Student: A phenylalanine stands out on the helical face of this target, a DUF1476 domain-containing protein from Rhodospirillales, with binder side chains gathered around its ring.

The target sequence is: MSNSFNDREKAFESKFSHDQETDFKINARRNKLLGLWAAGKLGLSDDEADAYAQEVVKADFEEVGHDDVVRKVLADFTEKGIDISKHLIETELLKLTAVAREQVVSKE

The starting minibinder, 73 residues long, is: SAVRREAEEIMRVHMSGKVNDPDVVAATIQRLLELLRTAPMSDRTRHLIEKLIEFLYVLLDEILERQAREAAQ

In silico complex, binder last:
């Protein structure tokens, strides 16, 4: 939920710029990790898995403000007949958010 | 708006697959972060820029990982 023009001005003097950049890195890593996890379920090779993870990240551009990565992964699982529910994908995404945070923060 | 138009052009260029210079990608990320800090924009444009930054971090990591693999060979 990004904020009004005034809220951004108030955050200018704070540490928000650094924390915000860290959040972007965590989200990016999380989406990539979800794509790699899903590629494993789809039976893709290592090279194919990297390409698939990038397509998962790209799927987020089509519309504002929703969880398009989960929707993309679910659609691909459904197409391949993989019986993994939306709830299970969302649970994995939550778990991978913690993993992504550790990976991003440890590199800082 | 001019901000949205700039973000859409960045998106078009970087999703074309033609950008492979990590310094260019990093500079683009910094430009988008600056826009978020300083420019007025709609919530819709803000979300687009935020998602674009996430994509560019993935692209940057992939470029750097590829360069590291090539250097190890």

How do they fit together?

Tutor: That ring is the target's Phe24, surrounded by binder Leu33, Leu36, Glu50, Ile53 and Tyr57. Another target ring, Phe61, meets binder Met11, Met15, Lys51 and Leu52. The binder's third helix supplies most of the interface, including salt bridges to target Arg29, Lys32 and Asp60. Every structure and binding outcome here comes from computation, with nothing measured.

Student: Does Arg37Leu, in the binder's second helix, make it a weaker binder?

Tutor: No, predicted binding is about the same. Arginine only grazes the target's Ser17, while leucine rests against its Phe16. That nonpolar contact brings no clear benefit, so the starting design remains the parent sequence, the best so far and the basis for the next mutant.

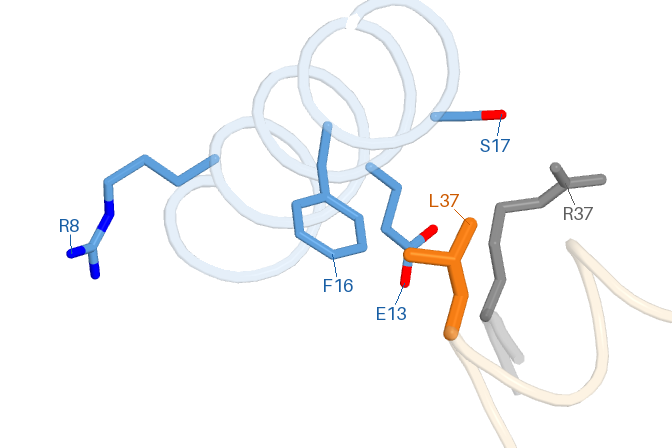
Arg37Leu near target Phe16 and Ser17, with the old side chain gray, the new one orange and target residues blue. Only one of the repeated predictions is pictured each time, with dashes for its possible hydrogen bonds; the text goes by what most predictions agree on, which may be fewer bonds.

Student: Does binding get worse or better with Leu52Thr, in the third helix?

Tutor: Most likely neither, going by the prediction. The smaller, more polar threonine gives up most of leucine's contact with target Phe61. Meanwhile, binder His47 gains hydrogen bonds to the backbone of target Glu63 and Val64, which may compensate. The parent keeps leucine.

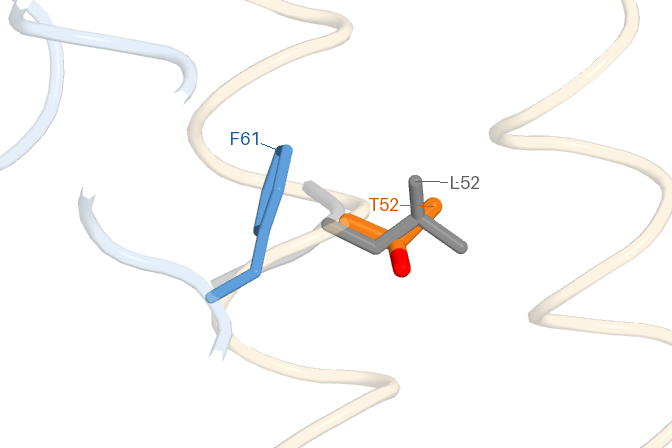
Leu52Thr beside target Phe61.

Student: With Arg37Phe, is binding tightened or loosened?

Tutor: Seemingly neither, in the model. Like leucine, the ring trades a glancing contact with target Ser17 for one with Phe16. Neither hydrophobic replacement helps, which suggests this edge of the site contributes little, and arginine stays.

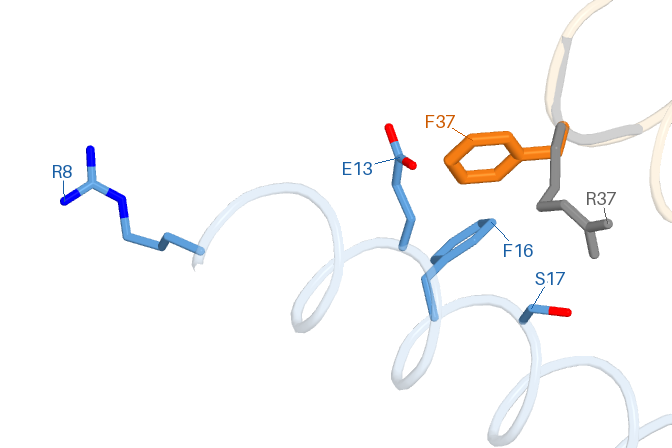
Arg37Phe near target Phe16 and Ser17.

Student: Does Lys51Asn, in the third helix, weaken binding?

Tutor: No, it is predicted to be essentially unchanged. Lysine forms a salt bridge with target Asp60, whereas asparagine hydrogen-bonds to that residue's backbone. Both lie against Asp60 and Phe61, so one polar interaction apparently substitutes for another. The parent retains lysine.

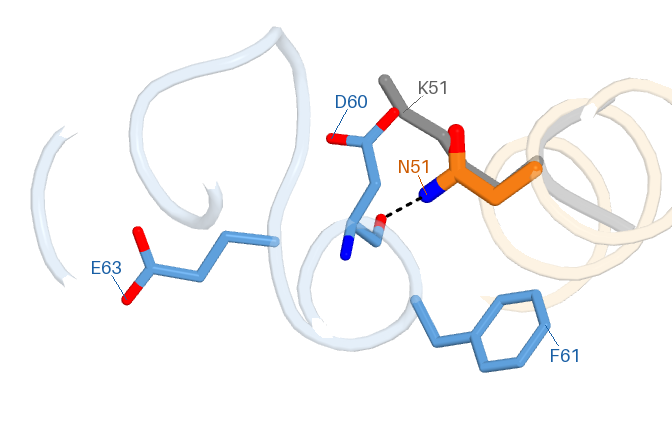
Lys51Asn with target Asp60 and Phe61.

Student: Can you tell me whether binding gets worse or better with Tyr57Asp?

Tutor: Worse, the prediction says. This third-helix tyrosine lies against target Phe24 and Lys25 and hydrogen-bonds to Glu21. Aspartate is much shorter and would bring negative charge near that glutamate. The mutant cannot be placed reliably on the target, so this explanation is an inference from the parent, which keeps tyrosine.

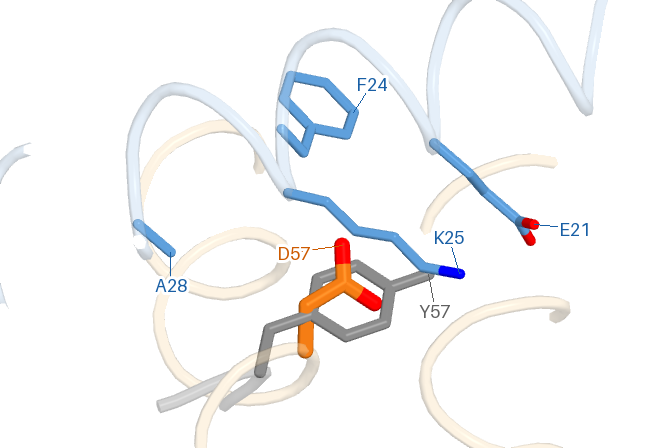
Tyr57Asp with target Glu21, Phe24 and Lys25.

Student: Is binding tightened or loosened by Gln30Arg, in the second helix?

Tutor: Neither, by the look of the model. Glutamine just brushes target Glu21. Arginine could in principle pair with that acid, but it makes no lasting contact with the target, and the change is left behind.

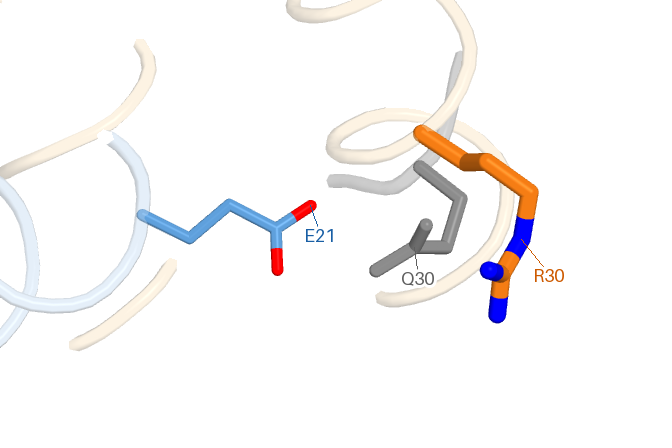
Gln30Arg near target Glu21.

Student: Does Arg44Asn, early in the third helix, make a weaker binder?

Tutor: No, expected binding hardly moves. Arginine has no consistent partner on the target, and asparagine only skims its Val64. There seems to be little to lose or gain here, so the parent stands.

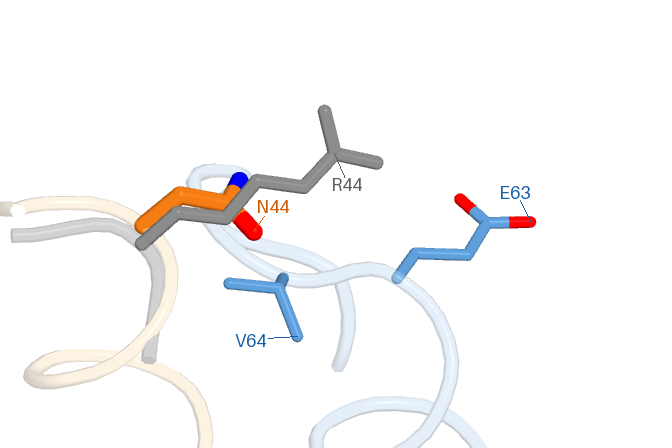
Arg44Asn near target Glu63 and Val64.

Student: Does binding get worse or better with Tyr57Val?

Tutor: Worse, most likely, and again the prediction yields no dependable arrangement of the complex. Valine adds no charge, so repulsion cannot be the common explanation for this result and aspartate's. Both lack tyrosine's broad ring for covering target Phe24 and Lys25, and its long reach to Glu21. Which matters more is unresolved, but tyrosine stays.

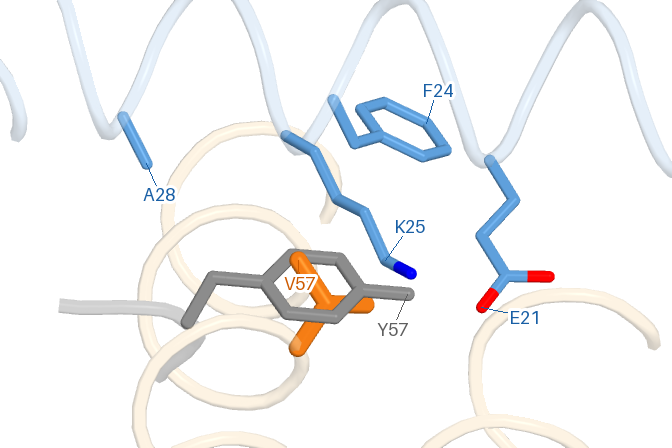
Tyr57Val with target Glu21, Phe24 and Lys25.

Student: With Leu48Arg, in the third helix, is binding tightened or loosened?

Tutor: Tightened, by the look of the prediction. Leucine makes no regular contact with the target, but arginine reaches its Phe61. A long chain ending in a flat, positive group suits an aromatic ring, which may explain the gain. Binder Glu62 also picks up a salt bridge to target Lys32. This mutant becomes the parent sequence.

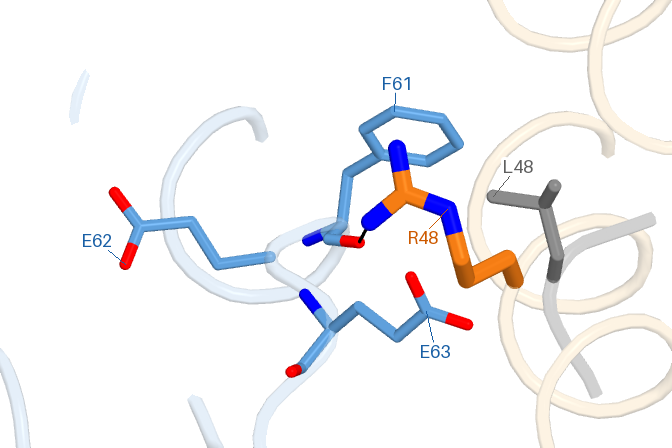
Leu48Arg near target Phe61, Glu62 and Glu63.

Student: Does Arg48Asn make this new parent a weaker binder?

Tutor: Yes, it is predicted to be weaker. Asparagine loses the contact with target Phe61, and new contacts from binder Arg44 to target Val64 and binder Tyr57 to target Glu21 do not make up the difference. Leucine and asparagine both fall short of arginine, so reach, positive charge or both probably matter. Arg48 is kept.

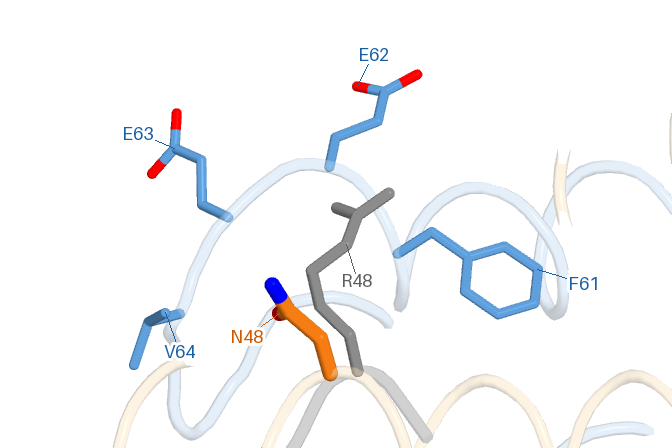
Arg48Asn near target Phe61, Glu63 and Val64.

Student: Can you tell me whether Leu52Phe makes binding worse or better?

Tutor: Most likely neither, as modelled. Phenylalanine sits against target Phe61 just as leucine does. The larger ring apparently fits without offering anything extra, and the parent keeps leucine.

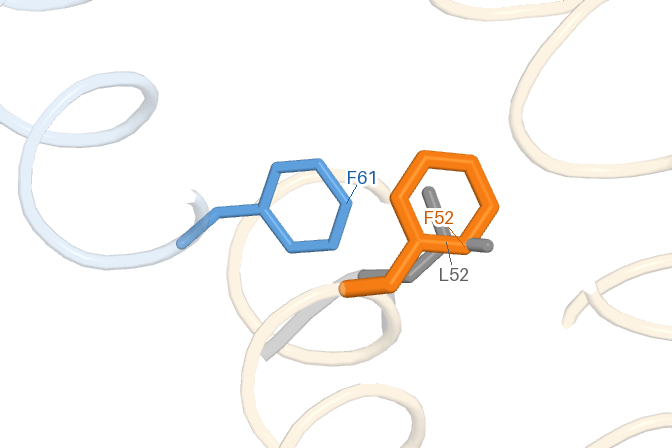
Leu52Phe beside target Phe61.

Student: With Glu62Ile, further along the third helix, is binding tightened or loosened?

Tutor: Tightened, according to the model. Glutamate forms a salt bridge with target Lys32 and a hydrogen bond with Gln54. Isoleucine gives these up and nestles against target Asp50 and Gln54, while binder Phe55 also comes against Gln54. Polar residues have carbon-rich stretches, and covering those may be worth more than exposed polar bonds. Removing a negative charge near Asp50 could help too. Ile62 joins Arg48 in the parent sequence.

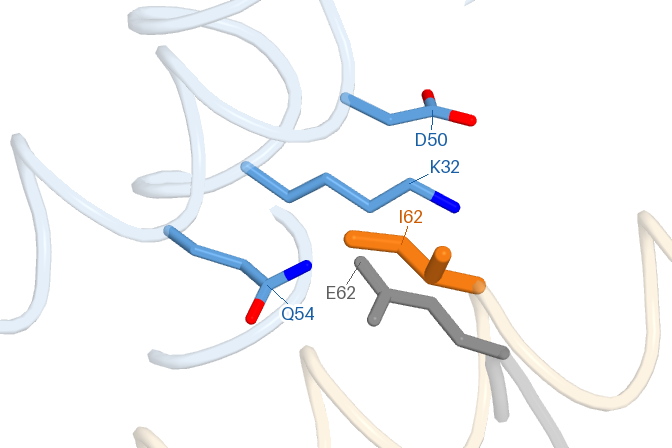
Glu62Ile with target Lys32, Asp50 and Gln54.

Student: Does Leu52Ile weaken binding?

Tutor: Yes, it is predicted to be far weaker. Isoleucine still meets target Phe61, and binder Arg48, whose contact with that ring comes and goes, regains it. Elsewhere, binder Glu54 loses touch with target Ala28, and binder Phe55 with target Gln54. These shifts do not readily explain so large a drop. Nor does branching near the backbone, since threonine shares that shape and is tolerated, albeit in an earlier parent. Leucine stays.

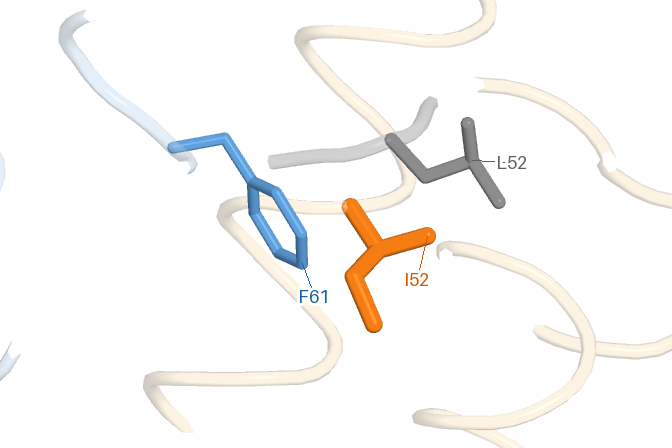
Leu52Ile beside target Phe61.

Student: Does binding get worse or better with Glu54Asp, midway along the third helix?

Tutor: Much worse, by the prediction. Glutamate hydrogen-bonds to target Asn27 and fits against Asn27 and Ala28, despite the like charge of target Asp60 nearby. Aspartate, one carbon shorter, loses the bond and only grazes Phe24, Asn27 and Ala28. Binder Lys51 gains a hydrogen bond to the target's Asp60 backbone, while binder Phe55 leaves target Gln54. Charge alone is apparently not enough, and glutamate is retained.

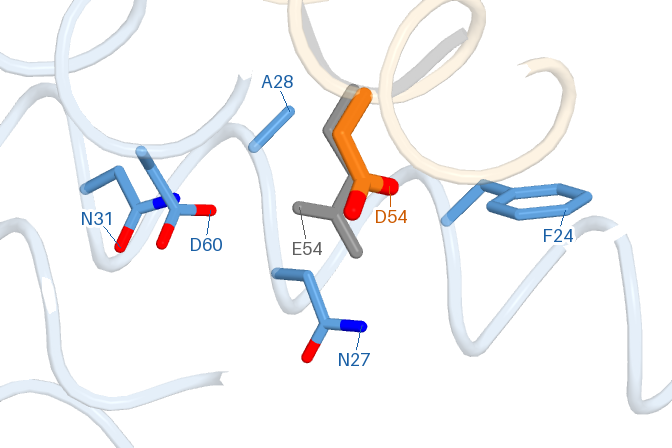
Glu54Asp with target Phe24, Asn27, Ala28 and Asp60.

Student: Is binding tightened or loosened with Glu54Lys?

Tutor: Greatly loosened, by the look of the model. Lysine removes the like-charge pairing with target Asp60 and is long enough to lie against Phe24, Asn27 and Ala28, but it makes no hydrogen bond to Asn27. Binder Lys51 gains bonds to the backbone of target Asp60 and Glu63, and binder Phe55 again leaves target Gln54. Both replacements lose the Asn27 bond, so glutamate probably offers the needed combination of length and hydrogen-bond acceptor. It stays in the parent.

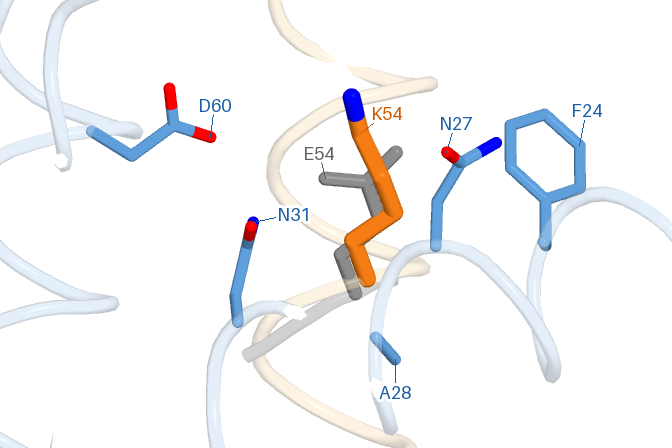
Glu54Lys with target Phe24, Asn27, Ala28 and Asp60.

Student: Does Ile62Phe make this a weaker binder?

Tutor: No, a stronger one in the prediction. Phenylalanine keeps isoleucine's contacts with target Asp50 and Gln54 and extends to Lys32 and Ala53. The broad ring seems to fill this patch more completely. Binder Phe55 loses target Gln54 here as well, so that loss alone is unlikely to explain the earlier drops. Phe62 enters the parent sequence.

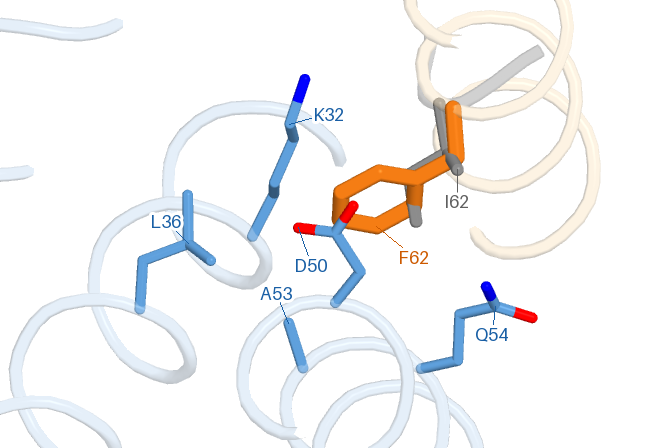
Ile62Phe with target Lys32, Asp50, Ala53 and Gln54.

Student: Can you tell me whether binding gets worse or better with Met15Phe, in the first helix?

Tutor: Most likely neither, on the computed evidence. Both side chains lean on target Lys58 and Phe61, and the hydrogen bond from the binder's backbone to Lys58 persists. Binder Arg48 gains contact with Phe61 as binder Leu52 loses it, which looks like an even trade. Methionine remains.

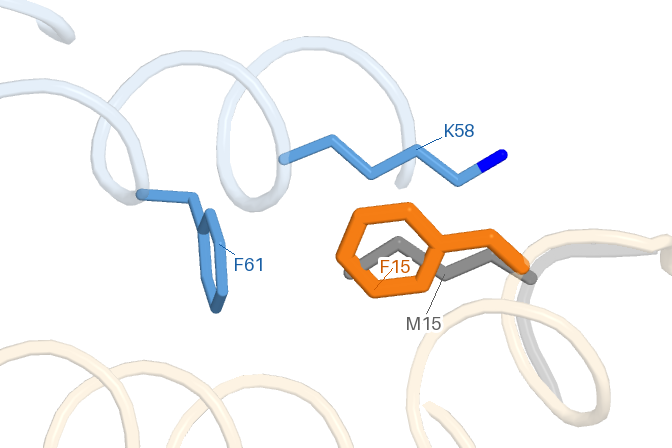
Met15Phe with target Lys58 and Phe61.

Student: With Pro40Arg, in the loop before the third helix, is binding tightened or loosened?

Tutor: Seemingly neither, in the prediction. Neither proline nor arginine settles against the target. Binder His47 gains a contact with target Glu63 to no evident effect, and the parent keeps proline.

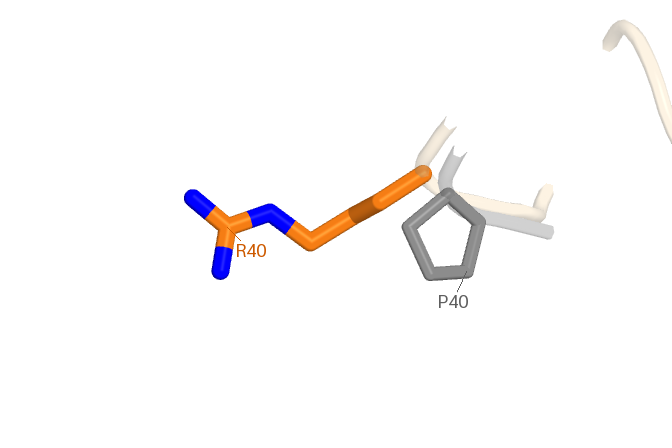
Pro40Arg, with no target residue close enough to be drawn.

Student: Which design comes out best overall?

Tutor: The one carrying Leu48Arg and Glu62Phe, the latter reached by way of isoleucine. It is predicted to bind far better than the starting design, and its interface is modelled with confidence.

Its sequence is: SAVRREAEEIMRVHMSGKVNDPDVVAATIQRLLELLRTAPMSDRTRHRIEKLIEFLYVLLDFILERQAREAAQ

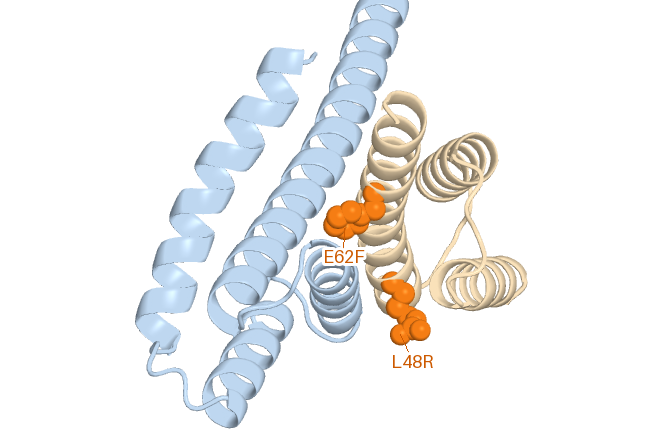
The whole final complex, with the target pale blue, the binder pale orange and the side chains that differ from the start as orange spheres.

Student: So what does this target want from a binder?

Tutor: The predictions favor a helix that covers the target's Phe24 and Phe61 while keeping particular polar contacts. They favor tyrosine at binder position 57, spanning target Phe24 and Lys25 and bonding to Glu21, and glutamate at 54, reaching target Asn27. At 62 they prefer a large hydrophobic side chain, with phenylalanine the best of those tried, against target Lys32, Asp50, Ala53 and Gln54. At 48 they prefer arginine, although its contact with Phe61 is not a steady feature of the final model.

Binder Leu33, Leu36 and Ile53 around target Phe24, Met11 on Phe61, and the salt bridges from binder Asp61 and Glu65 to target Lys32 complete much of the interface, though no mutant tests them. The substitutions at binder positions 15, 30, 37, 40, 44 and 51 make little predicted difference.

The predictions argue against small side chains at 57, aspartate or lysine at 54, and asparagine at 48. They also disfavor isoleucine at 52, where leucine, phenylalanine and threonine are all tolerated, so even a conservative swap needs checking.